Designing a helical minibinder against the RimO TRAM domain

A phenylalanine on a loop is the only aromatic residue in the site considered here, a surface made mostly of beta strands bearing aliphatic side chains and threonines. The target is the TRAM domain of RimO, the ribosomal protein uS12 methylthiotransferase, from Prochlorococcus marinus.

The target sequence is: QNWIGRTVDVLIEREDKDSAEFVGRCARFSPEVDGFVRLQINNTFTNQLNIGMMTPALITGADLYDLTGQVV

The starting 92-residue minibinder is: SNYSDKEIREILEDMMPDAIEILSKKLANAKSVEEFKKLVKAEMLSLLSIIYKTLGASEKVKKEIEKKLDKLIEKAGKGYEENRKASGLSNN

Predicted complex (target, then binder):
């Protein structure tokens, strides 16, 4: 459905260095968010994030299985 | 995956207050209301530029959204000033 523009809390599970992304899951389980959330590492609010941290993120895109977002 | 102008406006109008609220908390240590508004606006424009590409926003929609953004930023600036007065950190 339409997740773009929604803010969700993401628990960071790993870093994908090839794509410069953190990859995590929505902290609150929702029927609409079943896959991973990929978060761009862009130095605005990502400098102090690491695996195991929770961060709010704005969903900016979606494909069949995953969401993409920006840390806010 | 095609979005109408109406759908794009609604998505962006709904997202902006929530994003601004989060950014306002993270940027509450700005030195002045002018710096606060500048920083929040810059972050919002960065976020909007990504979503414009995702949704295929027209230039007309972008202009409308950015006018609404300016109004929301002014409101956030007043909130910043009120919070600084309440905490005793006013830096005119």
């Amino acid at each position: 459905q339409n997740w773009i523009g929604r803010t969700v809390d993401v628990l960071i599970e790993r870093e994908d260095k090839d794509s410069a992304e953190f990859v995590g899951r929505c902290a609150r389980f929702s029927p609409e968010v079943d896959g991973f959330v990929r978060l761009q590492i862009n130095n605005t609010f990502t400098n102090q994030l690491n695996i195991g941290m929770m961060t709010p993120a704005l969903i900016t895109g979606a494909d069949l299985y995953d969401l993409t977002g920006q840390v806010v | 995956s095609n979005y109408s102008d109406k759908e794009i406006r609604e998505i962006l109008e709904d997202m902006m207050p929530d994003a601004i609220e989060i950014l306002s908390k993270k940027l509450a240590n700005a030195k002045s209301v002018e710096e606060f508004k500048k920083l929040v606006k810059a972050e919002m424009l960065s976020l909007l530029s990504i979503i414009y590409k995702t949704l295929g926003a027209s230039e007309k929609v972008k202009k409308e959204i950015e006018k609404k953004l300016d109004k929301l930023i002014e409101k956030a600036g007043k909130g910043y000033e009120e919070n600084r007065k309440a905490s005793g950190l006013s830096n005119n």

Structures and outcomes alike are computed, so a prediction, not an assay, settles each comparison. The binder meets the target with its first two helices. Each design is made from the best one so far, called the template, and compared with it. Mutations are always in the binder.

We begin with Ile51 to Leu and Ser87 to Ala. Ile51, on helix 2, rests on target Leu58 and Thr60, while Ser87, on helix 3, is outside the interface. Predicted affinity rises sharply, and this becomes the template. Leu51 keeps the same partners, binder Thr54 now packs against target Thr60, and binder Leu47 leaves target Val72. Leucine may fit the strand better, though both mutations also favor helix formation and neither can be credited alone.

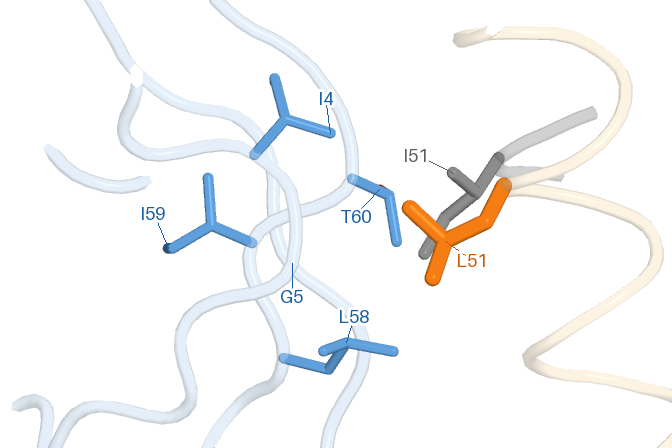
Ile51 to Leu beside target Leu58 and Thr60, with the old side chain gray, the new one orange and target residues blue. The close-ups each come from a single predicted structure, whose polar contacts are dashed; the text counts only contacts that most of the models share.

Next come Ile11 to Phe on helix 1 and Leu55 to Phe on helix 2. Both old residues graze target Ile4, and Ile11 also brushes target Asn2 and Gly5. Predicted affinity falls far short of the template's. No reliable bound arrangement emerges, which may mean that these light contacts leave too little room for rings.

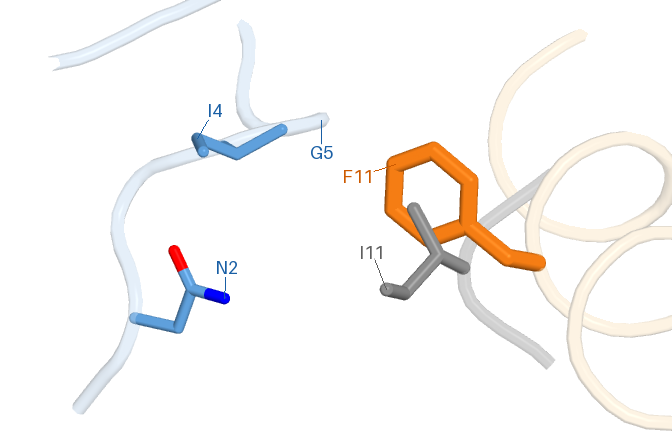
Ile11 to Phe near target Asn2, Ile4 and Gly5.

Now consider Lys26 to Phe with Leu47 to Tyr. Lys26, on helix 1, touches target Phe45 and Val72 and hydrogen bonds to the latter's backbone. Leu47, on helix 2, lies against target Leu58 and Gln70. The prediction is a large loss of binding, and the binder cannot be placed with confidence. Phenylalanine cannot supply the lysine's hydrogen bond, and tyrosine may crowd the strands.

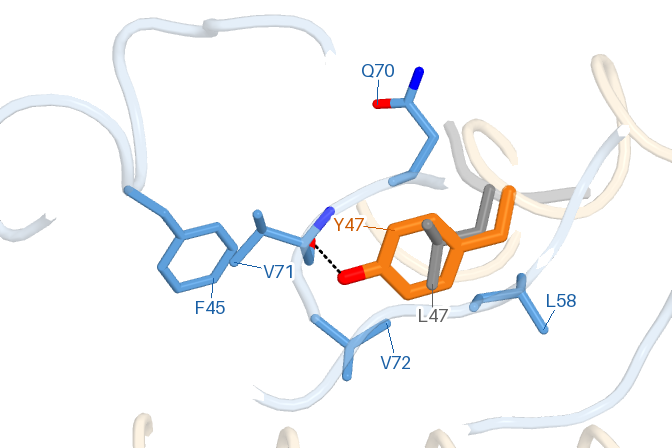
Leu47 to Tyr with target Phe45, Leu58, Gln70 and Val72.

The next design combines Glu43 to Arg with Glu81 to Ala. Glu43, on helix 2, contacts target Thr44 and Phe45, hydrogen bonding to the threonine. Glu81, on helix 3, has no lasting partner on the target. Modelled binding is stronger than the template's, and both mutations are carried forward. Arg43 stays against Phe45 and hydrogen bonds to the backbone of target Val71. A long side chain tipped with donors plausibly suits this position, although Ala81 may contribute.

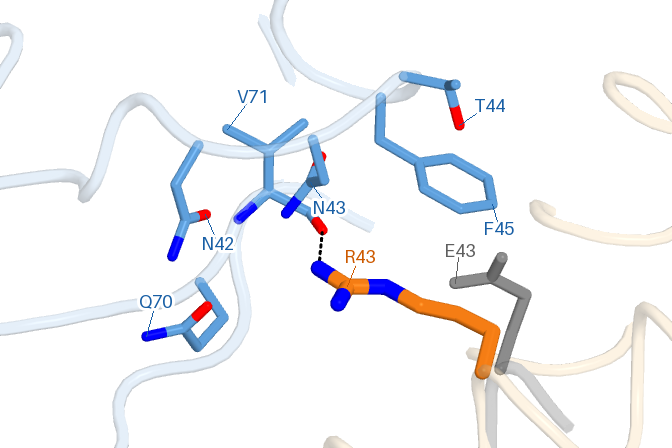
Glu43 to Arg among target Thr44, Phe45 and Val71.

Lys31 to Pro, in a loop, and Asp70 to Pro, in helix 3, change residues outside the interface. This design is expected to be the slightly weaker binder, so the template stays. Neither proline engages the target, though binder Ile22 picks up target Thr7. The contacts do not explain the decline, but proline may strain the helix.

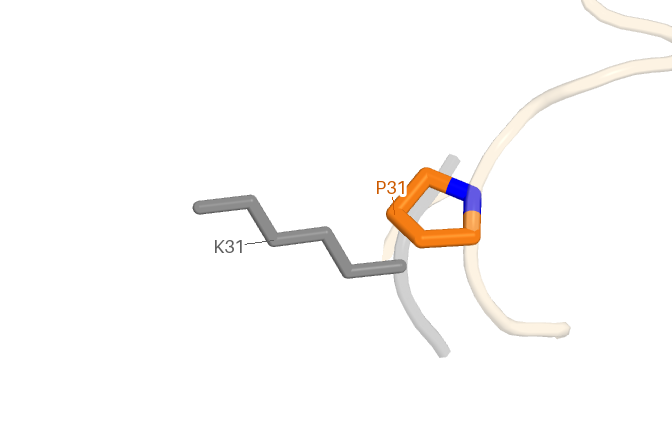
Lys31 to Pro, with no target residue near enough to draw.

Ala19 to Trp is paired with Ile50 to Thr. Ala19, on helix 1, only just reaches target Val72, and Ile50, on helix 2, sits on target Thr60 and Gln70. Predicted affinity drops steeply, and the complex has no dependable geometry. Tryptophan may be too large for the gap, while threonine offers less nonpolar surface than isoleucine.

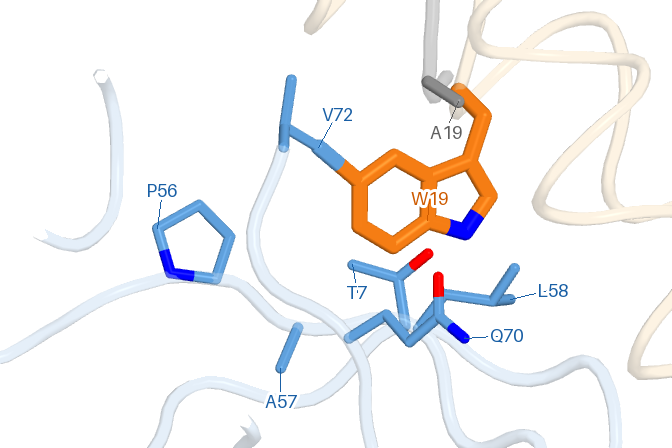
Ala19 to Trp near target Thr7, Pro56, Leu58 and Val72.

Lys26 to Asp and Leu47 to Gln revisit the lysine on target Phe45 and Val72 and the leucine on target Leu58 and Gln70. Computed affinity trails the template's by a wide margin, with no trustworthy contacts to inspect. Aspartate, like phenylalanine, cannot donate the lysine's hydrogen bond. Glutamine, like tyrosine, brings a polar group to a position that may need a plain aliphatic one.

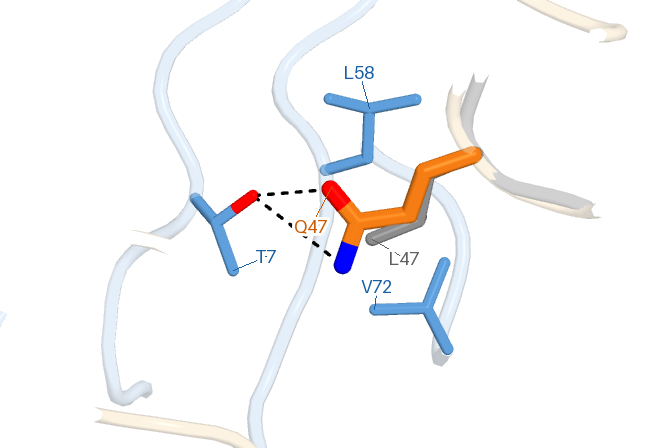
Leu47 to Gln near target Thr7, Leu58 and Val72, with the old binder overlaid on the new pose.

Take next Lys38 to Glu and Leu51 to Arg, both on helix 2. Lys38 is clear of the target, whereas Leu51 in this template covers target Gly5, Leu58 and Thr60. Modelled binding is far weaker than the template's, and the binder's placement becomes uncertain. Burying arginine's charge against a largely nonpolar patch is a likely cost, though Glu38 is not tested separately.

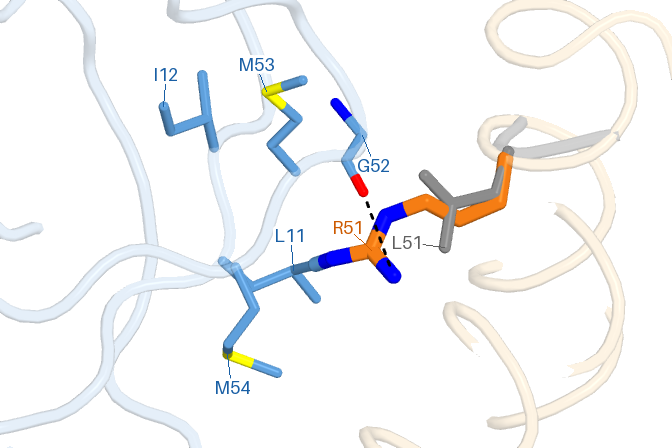
Leu51 to Arg near target Leu11, Ile12 and Met53, with the old binder overlaid on the new pose.

Met15 to Phe comes with Arg43 to Val. Met15, on helix 1, leans on target Leu58, and Arg43 spans target Phe45 and the Val71 backbone. This design is predicted to be much the weaker binder. Phe15 still meets Leu58, but Val43 makes no lasting contact. Valine is probably too short, although the ring at 15 may also fit poorly.

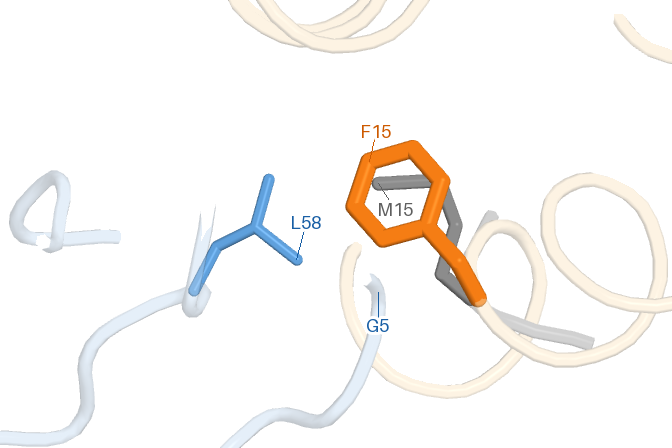
Met15 to Phe beside target Gly5 and Leu58.

Another design carries Ala19 to Val, Lys31 to Pro and, on helix 2, Ala42 to Lys. Of the old residues only Ala19 reaches the target, grazing Val72. Predicted affinity is about level, and the template stays. Val19 packs against target Leu58 and Val72, while binder Met15 gains target Gly5 and binder Ile22 gains target Thr7. Binder Leu51 loses Leu58, however, so the changes may cancel.

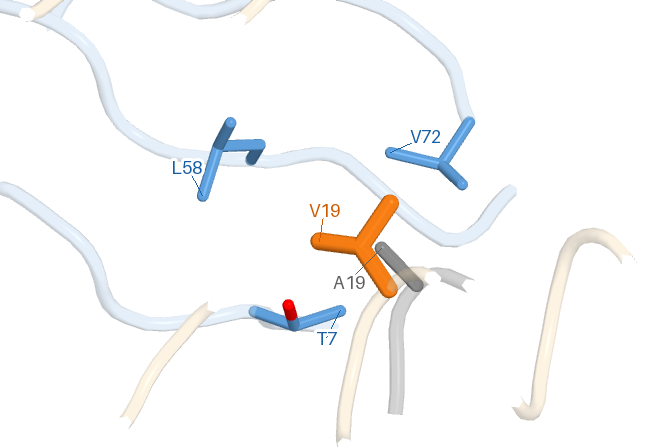
Ala19 to Val with target Thr7, Leu58 and Val72.

Ile50 to Ser and Leu51 to Gln alter neighbors that together cover target Gly5, Leu58, Thr60 and Gln70. Expected affinity lies far below the template's. Ser50 keeps Thr60 but loses Gln70. Gln51 keeps Leu58 and Thr60 and hydrogen bonds to the backbone of target Ile59, while binder Lys26 leaves target Phe45. The new bond apparently cannot repay the lost nonpolar packing and the cost of stripping water from polar groups.

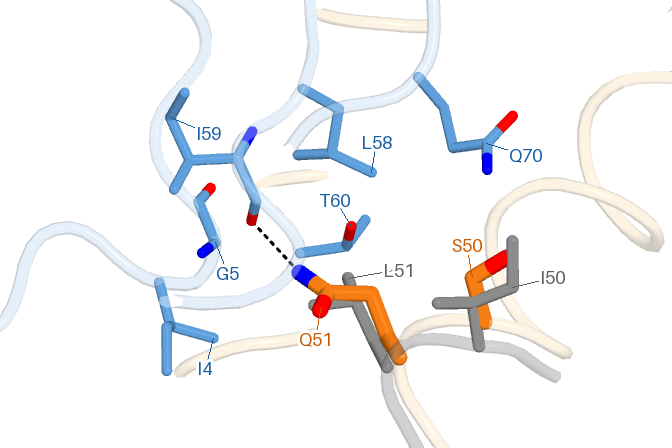
Ile50 to Ser and Leu51 to Gln against target Leu58, Ile59, Thr60 and Gln70.

Now take Met15 to Tyr, Ala19 to Tyr and Arg43 to Tyr. On the target, Met15 touches Leu58, Ala19 skims Val72, and Arg43 holds Phe45 and Val71. The binding prediction is a large loss, with no convincing docked arrangement. The rings may hold the helices off the surface, but their individual effects cannot be separated.

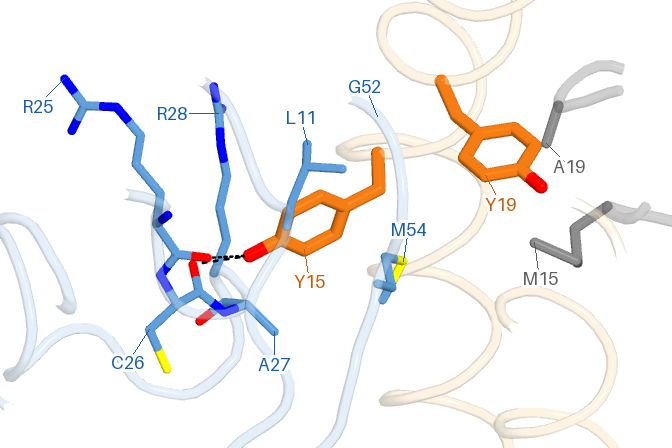
Met15 to Tyr and Ala19 to Tyr near target Leu11, Arg25 and Arg28, with the old binder overlaid on the new pose.

Glu10 to Lys, Ala19 to Val and Ser90 to Pro follow. Glu10, on helix 1, and Ser90, in a loop, lie outside the interface, while Ala19 brushes target Val72. Modelled binding is slightly stronger than the template's, and all three mutations are kept. Val19 settles against Val72, and binder Lys26 loses target Phase45. Valine may fill a small gap, but it brought no net gain in different company, so Lys10 or Pro90 may matter despite having no steady contacts.

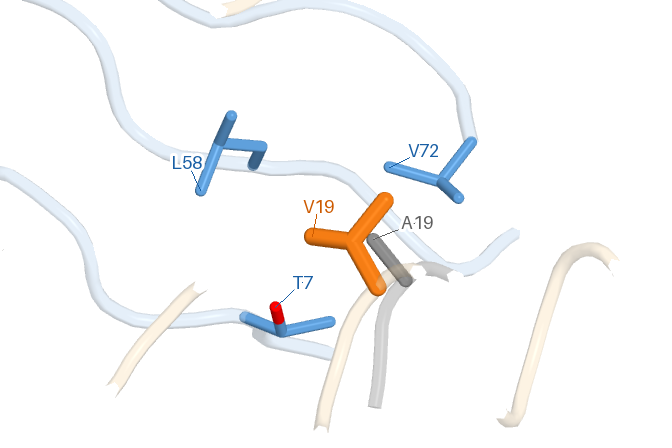
Ala19 to Val beside target Thr7, Leu58 and Val72.

On helix 2, Glu35 to His accompanies Arg43 to Gln. Glu35 does not engage the target, and Arg43 still bridges target Phe45 and Val71. This design is computed to be the weaker binder. Gln43 touches target Asn43 and Phe45 and hydrogen bonds to the backbone of target Asn42 instead of Val71. Binder Ser46 also bonds to Asn42, and binder Lys26 and Leu27 gain Phe45. These loop contacts seem a poor exchange for the bond to the strand.

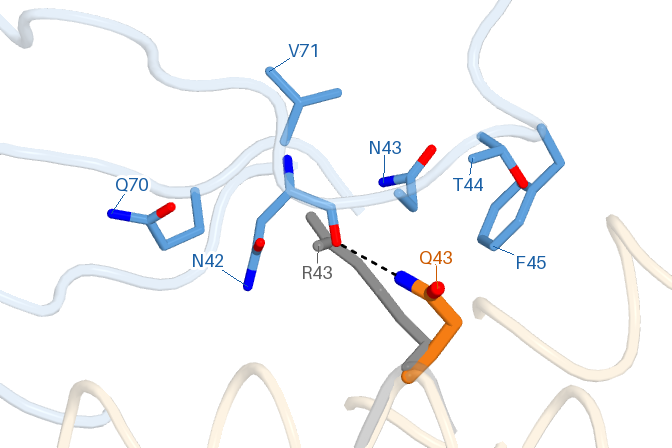
Arg43 to Gln among target Asn42, Asn43, Phe45 and Val71.

Met15 to His and Lys26 to Met replace the methionine on target Leu58 and the lysine bonded to target Val72. Predicted affinity goes down. His15 meets target Gly5 and Arg6 in place of Leu58, and Met26 touches Val72 without a hydrogen bond. Either the lost nonpolar contact or the lost bond could account for the decline.

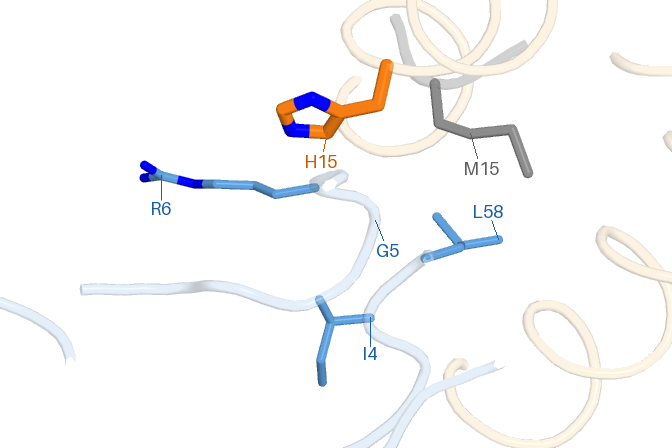
Met15 to His near target Gly5, Arg6 and Leu58.

Consider Val19 to Tyr, Leu51 to Tyr and Thr54 to Leu. Val19 rests on target Val72 and Leu51 on target Thr60. Thr54, on helix 2, touches target Ile4 and Thr60 and hydrogen bonds to the Thr60 backbone. Computed affinity falls far behind the template's, and the bound position is unresolved. Leucine lacks the threonine's hydroxyl, and the tyrosines probably overfill their spaces.

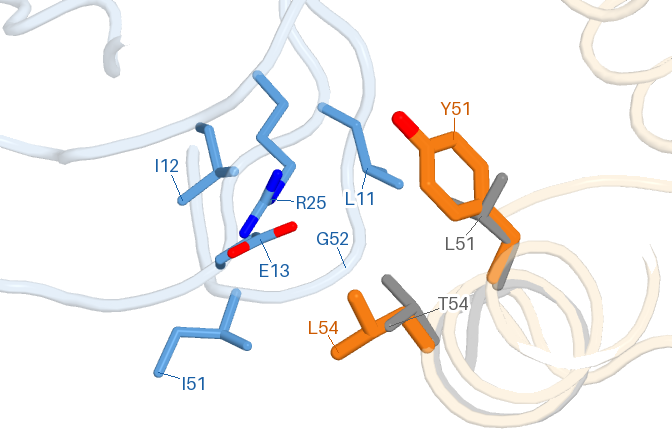
Thr54 to Leu and Leu51 to Tyr near target Leu11, Ile12 and Arg25, with the old binder overlaid on the new pose.

Val19 to Ala and Arg43 to Gln change the valine on target Val72 and the arginine on target Phe45 and Val71. The prediction is a loss of binding. Ala19 scarcely reaches Val72, and Gln43 keeps Phe45 without the Val71 bond, although binder Lys26 regains Phe45. Both Gln43 designs lose that bond and fare worse, which suggests that it matters.

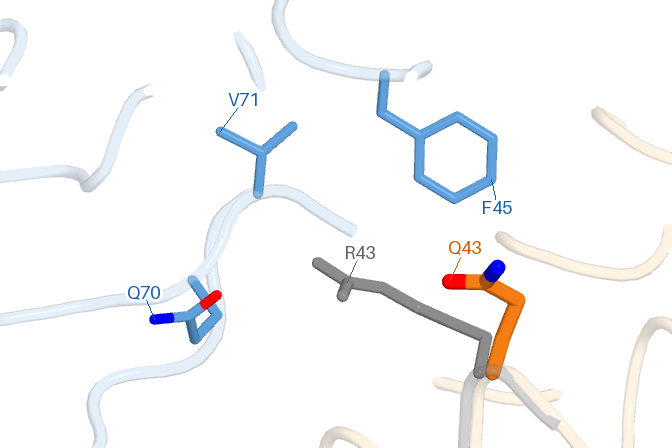
Arg43 to Gln beside target Phe45, Gln70 and Val71.

The best design overall carries Glu10 to Lys, Ala19 to Val, Glu43 to Arg, Ile51 to Leu, Glu81 to Ala, Ser87 to Ala and Ser90 to Pro. It is predicted to bind far better than the start, with a confidently modelled interface.

Its sequence is: SNYSDKEIRKILEDMMPDVIEILSKKLANAKSVEEFKKLVKARMLSLLSILYKTLGASEKVKKEIEKKLDKLIEKAGKGYAENRKAAGLPNN

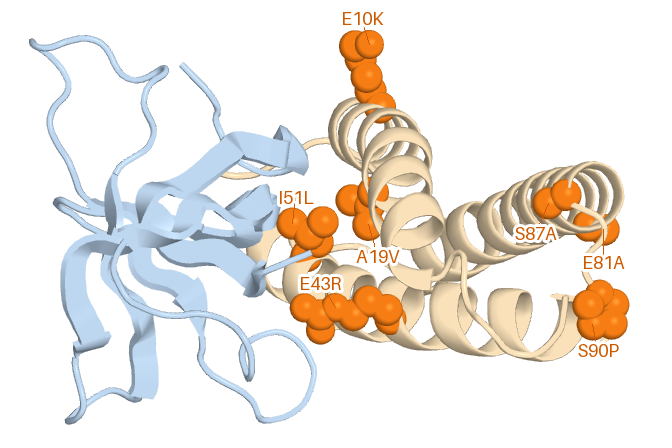
The final complex, with the target pale blue, the binder pale orange and side chains that differ from the start as orange spheres.

What does this target want from a binder? Every design changes several residues, so the preferences are inferences. The predictions favor a face of moderately sized nonpolar side chains. On helix 1, Met15 covers target Leu58, while Val19, Ile22 and Leu23 gather around target Val72. On helix 2, Leu47, Ile50 and Leu51 cover target Leu58, Gln70 and Thr60, and Leu55 meets target Ile4. Around this face, the predictions favor side chains that hydrogen bond to the target backbone: Lys26 to Val72, Thr54 to Thr60, and Arg43 to Val71, with the arginine also lying against target Phe45.

The predictions disfavor designs that add aromatic rings to this face, especially at binder position 19, where alanine or valine fits. They also argue against polar or charged replacements at 47, 50 and 51, and against giving up the long hydrogen bond donors at 26 and 43, even when new contacts appear elsewhere.